The target is a luciferase-like monooxygenase from Neorhizobium sp. S3-V5DH.

Target sequence: MLLGAALTKQTAAWIGEWADGMVTVRKPMNEMKQMLEAFRTSGGAKKPLALQVQVSWAPTIDEARMAAWHEWRNAAVKPDLLAELKTPAEFDAASREVTLEEIDNFIPLITRGTELFDLVEECAACGFEEVYIHNVSRDQHGFMRFVAEQMFRPELRNG

Starting binder sequence: SIDIPKIIDLPLSVEEFKKKLKELGLSGSILDKDGRVSSIKDLDDYPVYVYLEDGKVVFHFKPK

All structures and binding effects here are computed predictions, not measurements.

The first mutant changes leucine 10 to glutamine, glutamate 16 to lysine, tyrosine 46 to glycine and glutamate 53 to serine. Versus the running best, initially the starting binder, it is predicted to bind far worse. No reliable complex emerges. The binder's Tyr46 lies against the target's Phe117 and Val120 and hydrogen-bonds to Glu121. Glycine can do neither, making it the main suspect. (Throughout, residues numbered above 64 are the target's.)

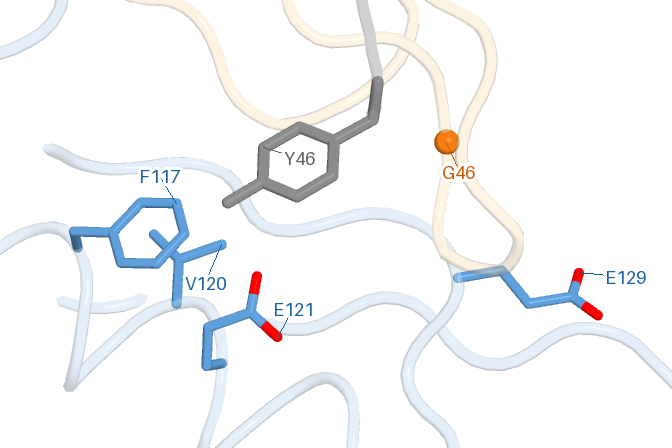
Tyrosine 46 to glycine, overlaid on the earlier pose near Phe117, Val120 and Glu121, with the old side chain gray, the new orange and target residues blue. In every panel, a dashed line is a polar contact in that particular model; a bond that most other predictions lack is treated as absent in the text.

Take glutamate 53 to isoleucine, phenylalanine 61 to leucine and lysine 64 to arginine: predicted binding is much looser, with no dependable pose. Phe61, on the binder's fourth strand, nestles among the target's Val120, Ile133 and Met151. Leucine is also hydrophobic but may underfill that space.

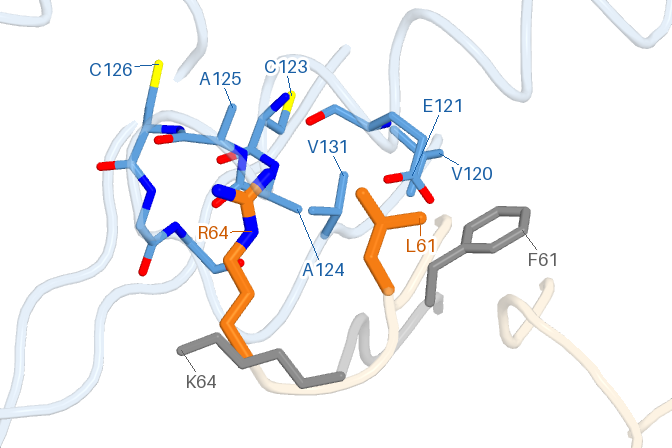
Phenylalanine 61 to leucine and lysine 64 to arginine, overlaid on the earlier pose near Val120, Ala124 and Val131.

Computationally, the binder carrying serine 1 to methionine, leucine 12 to valine and lysine 41 to proline binds less favorably than the running best. Val12 still meets the target's Gln140 and His141, but Pro41 only grazes Phe152. The pose shifts, and Lys56 leaves Gln140. Proline lacks a backbone NH and may disturb the second strand.

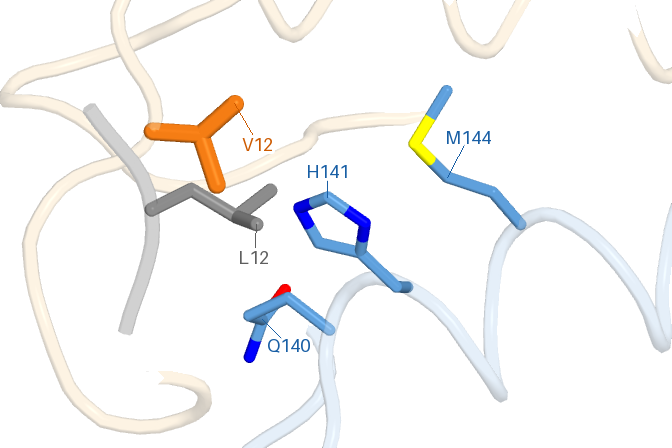
Leucine 12 to valine, with Gln140, His141 and Met144.

When aspartate 9 to asparagine, glutamate 16 to arginine and lysine 41 to serine are introduced, predicted binding declines sharply. The binder cannot be placed with confidence. Asn9 removes a negative charge beside the target's Arg138, and Ser41 is probably too short to reach Phe152. Either could contribute.

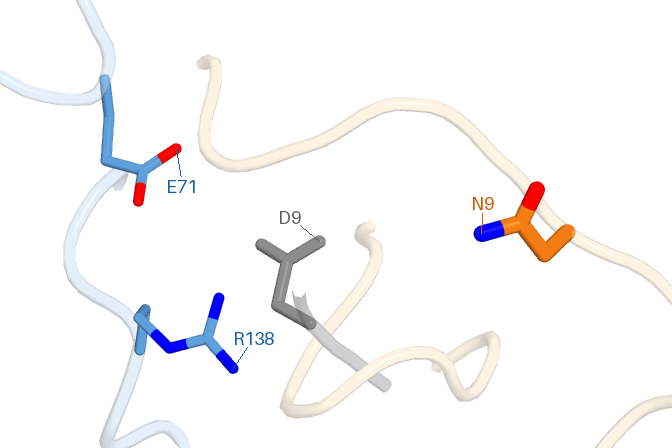
Aspartate 9 to asparagine, overlaid on the earlier pose with Glu71 and Arg138.

Versus the running best, isoleucine 4 to valine, tyrosine 51 to phenylalanine and lysine 56 to glutamate give far weaker predicted binding. The pose becomes uncertain. Position 51 loses a hydroxyl beside the target's Tyr132, and position 56 reverses its charge beside Gln140. The contacts do not reveal which matters.

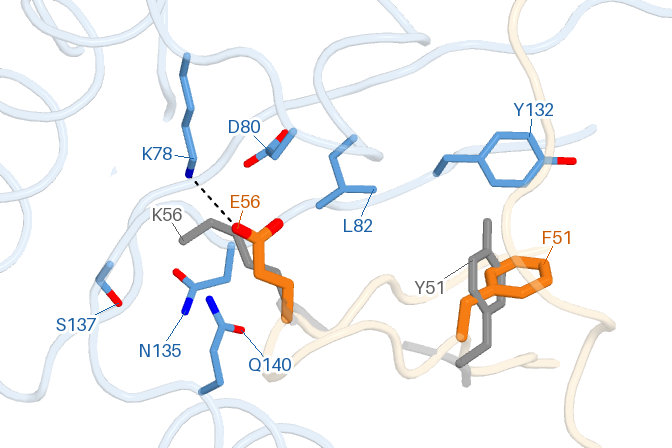
Lysine 56 to glutamate and tyrosine 51 to phenylalanine, with Tyr132 and Gln140.

Consider leucine 12 to methionine, lysine 41 to valine and histidine 60 to asparagine: predicted binding is tighter, and this mutant becomes the running best. The longer Met12 additionally reaches the target's Met144. Val41, well suited to a strand, retains Phe152. Asn60 keeps the hydrogen bond to Glu130 and adds one to Tyr132. Elsewhere, Val57 gains Phe143, while Tyr46 loses its bond to Glu121. No single mutation can claim the credit.

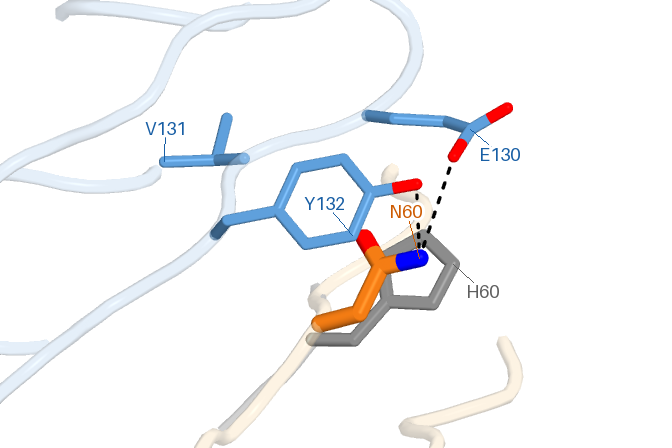
Histidine 60 to asparagine, with Glu130, Val131 and Tyr132.

Computationally, the binder carrying phenylalanine 17 to tyrosine, lysine 20 to leucine and phenylalanine 61 to asparagine binds much less favorably. No trustworthy pose remains. Asn61 brings a small polar group to the hydrophobic site at the target's Val120, Ile133 and Met151, a likely cost. Tyr17 also adds a hydroxyl near Met144.

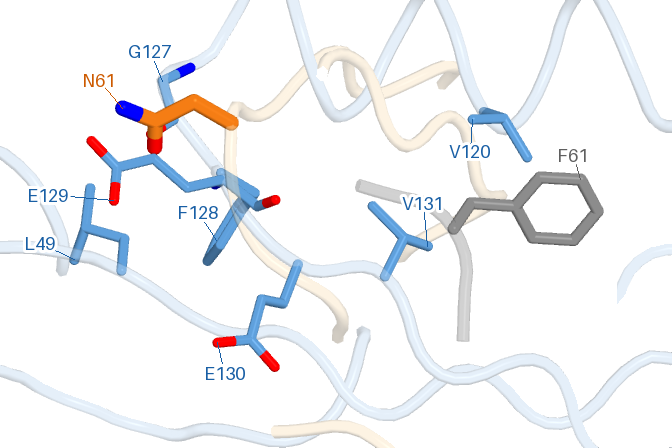
Phenylalanine 61 to asparagine, overlaid on the earlier pose near Val120, Phe128 and Val131.

When isoleucine 2 to methionine, leucine 43 to valine and phenylalanine 59 to isoleucine enter the running best, predicted binding falls steeply. Val43 trades the target's Met151 for Phe117. Ile59 keeps the backbone hydrogen bond to Ile133 and still touches Phe143 and Val147. These contacts hardly explain the drop, though isoleucine may fill the site less well than a ring.

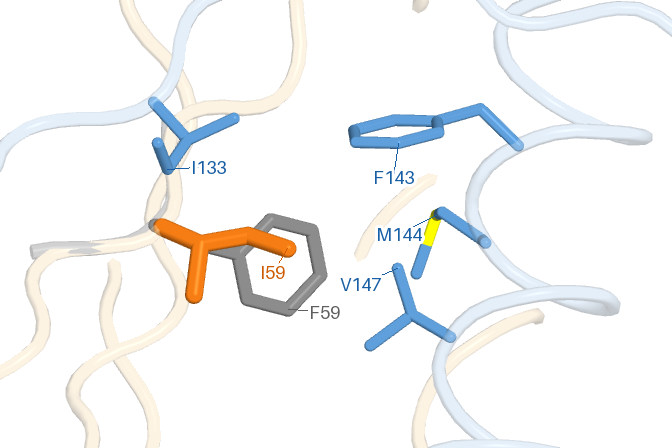
Phenylalanine 59 to isoleucine, with Ile133, Phe143, Met144 and Val147.

Versus the running best, glutamate 16 to leucine, phenylalanine 17 to tyrosine, valine 48 to isoleucine and glutamate 53 to aspartate are predicted to bind far worse. The model finds no convincing placement. Tyr17 recurs, suggesting that a hydroxyl suits the site by the target's Met144 poorly, but Ile48 could also crowd Phe152.

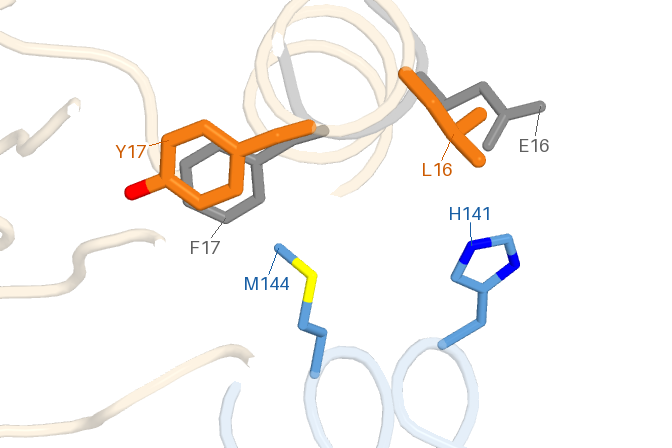
Phenylalanine 17 to tyrosine and glutamate 16 to leucine, with His141 and Met144.

Take isoleucine 4 to lysine, leucine 21 to phenylalanine and phenylalanine 59 to aspartate: predicted binding is much looser, and the pose is unresolved. Asp59 would bury a charge against the target's Phe143 and Val147, which is usually costly. The bulkier Phe21 may also fit poorly against Met144.

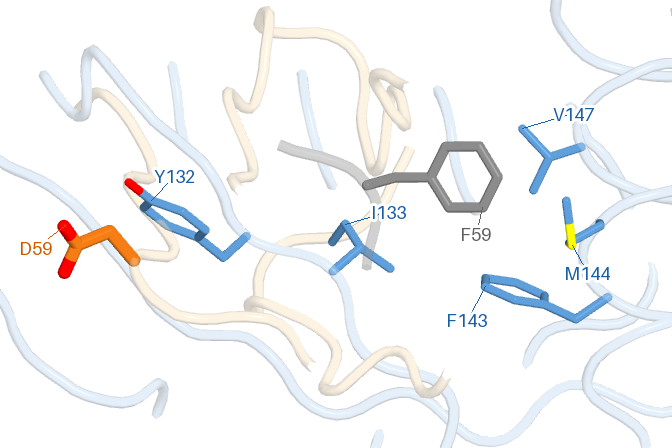
Phenylalanine 59 to aspartate, overlaid on the earlier pose near Ile133, Phe143 and Val147.

Computationally, the binder carrying glutamate 16 to phenylalanine, serine 27 to aspartate and proline 47 to arginine binds more favorably, and it becomes the running best. Phe16, on the binder's helix, now rests against the target's His141, where glutamate had no lasting contact. Asp27 and Arg47 make none, but neighboring Tyr46 regains Val120 and its hydrogen bond to Glu121. These gains apparently outweigh losses that include Leu43's contact with Met151 and Asp44's salt bridge to Arg157.

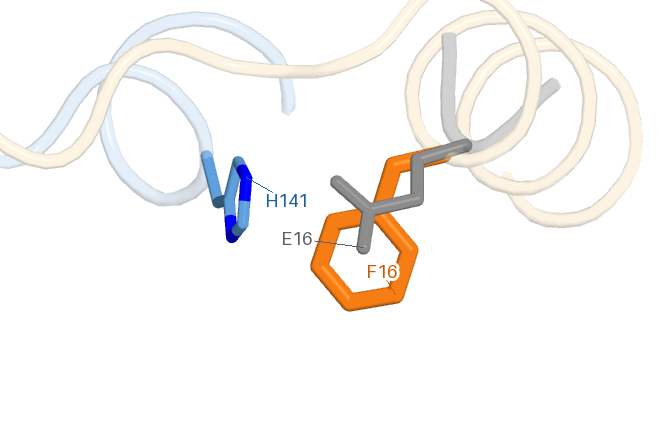
Glutamate 16 to phenylalanine, with His141.

When isoleucine 7 to glutamine, phenylalanine 17 to valine, aspartate 44 to leucine and tyrosine 51 to tryptophan are introduced, predicted binding declines. Gln7 reaches the target's His141 and Trp51 keeps Tyr132, but little Val17 scarcely meets Met144. Leu24 loses Met144 and Arg145, and although Phe16 picks up Met144, the helix probably sits less snugly.

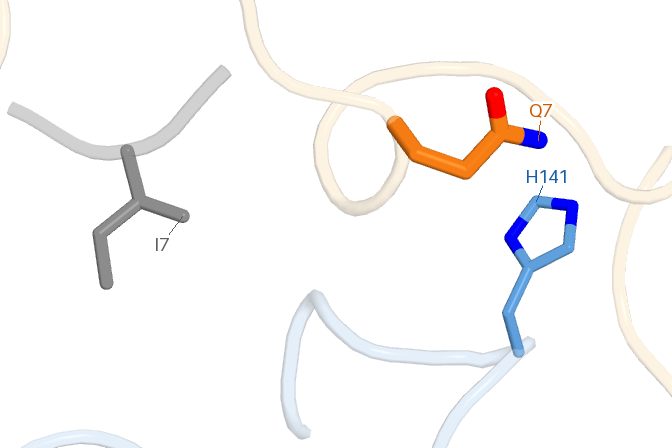
Isoleucine 7 to glutamine beside His141, with the old binder overlaid on the new pose.

Versus the running best, isoleucine 7 to methionine, leucine 43 to methionine and phenylalanine 59 to aspartate give far weaker predicted binding. No credible complex forms. Phe59 now touches the target's Phe143, Met144, Val147 and Phe152. Seeing Asp59 fare badly with different companions strengthens the inference that this site rejects charge.

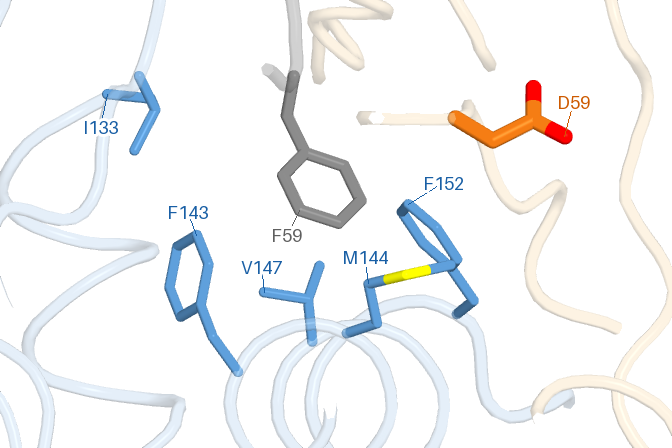
Phenylalanine 59 to aspartate, overlaid on the earlier pose near Phe143, Met144, Val147 and Phe152.

Consider valine 50 to proline, glutamate 53 to serine and asparagine 60 to phenylalanine: predicted binding is much looser. Pro50 gives up the target's Phe152 and may distort the third strand. Phe60 lies against Glu130 and Tyr132 but cannot make asparagine's side-chain hydrogen bond to Glu130. Lys62 loses Glu130 as well.

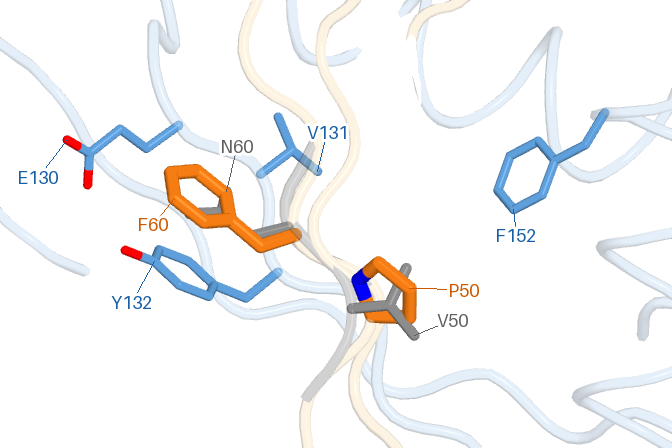
Asparagine 60 to phenylalanine and valine 50 to proline, with Glu130, Tyr132 and Phe152.

Computationally, the binder carrying lysine 20 to leucine, aspartate 32 to glutamate, aspartate 42 to glutamate and aspartate 44 to proline binds more favorably, making it the running best. Leu20 keeps the target's His141 and Met144 while removing a positive charge near Arg145, plausibly relieving repulsion. The other mutations touch the target lightly or not at all. Leu20 also appeared alongside Tyr17 and Asn61, so a poor mutant need not condemn all its mutations.

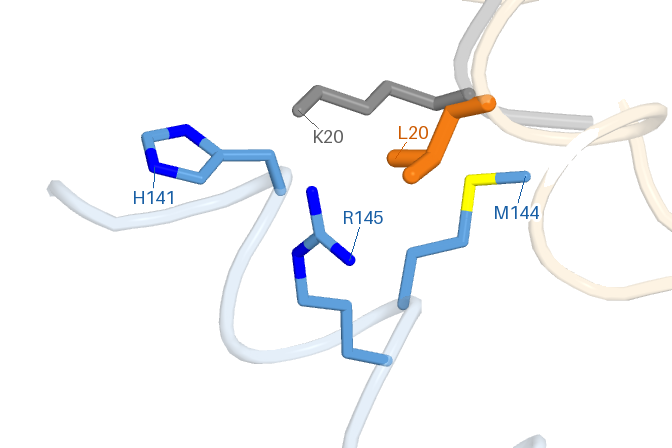
Lysine 20 to leucine, with His141, Met144 and Arg145.

When glutamate 23 to methionine, glycine 25 to proline and lysine 56 to phenylalanine are introduced, predicted binding declines. Met23 forfeits the salt bridge to the target's Arg145, and Pro25 may strain the turn after the helix. Phe56 retains Gln140, but Val50 loses Phe152. New contacts from Asp9 and Pro11 to Arg138 apparently do not compensate.

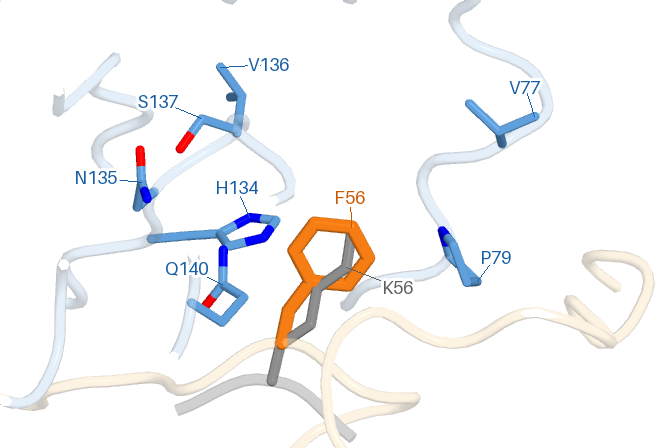
Lysine 56 to phenylalanine, with His134, Asn135 and Gln140.

The best design overall combines the three accepted mutants, carrying Met12, Phe16, Leu20, Asp27, Glu32, Val41, Glu42, Pro44, Arg47 and Asn60. It is predicted to bind far better than the start, with a confidently modelled interface.

Final sequence: SIDIPKIIDLPMSVEFFKKLLKELGLDGSILEKDGRVSSIVELPDYRVYVYLEDGKVVFNFKPK

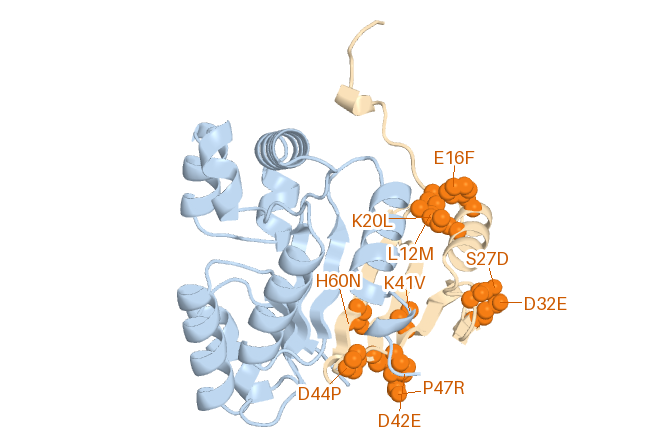
The final complex, with the target pale blue, the binder pale orange and side chains that differ from the start as orange spheres.

For this target, the predictions favor a binder strand that pairs with the target's Val131 and Ile133 through the backbones of positions 61 and 59. Both positions favor phenylalanine to fill hydrophobic sites, with hydrogen-bonding asparagine between them facing Glu130 and Tyr132. Tyr46 offers a ring to Phe117 and Val120 and a hydrogen bond to Glu121.

Over the target's His141 and Met144, the predictions favor hydrophobic side chains: Met12, Phe16, Phe17, Leu20, Leu21 and Leu24. Arg145 suits a nearby acid, Glu23, rather than a lysine. The binder's Leu26, Val41, Leu43, Val48 and Val50 surround Phe152.

The predictions argue against smaller or polar replacements at 59 and 61, glycine at 46, tyrosine or valine at 17, phenylalanine at 60, and proline at strand positions 41 and 50. Because every mutant combines several mutations, each of these preferences remains an inference.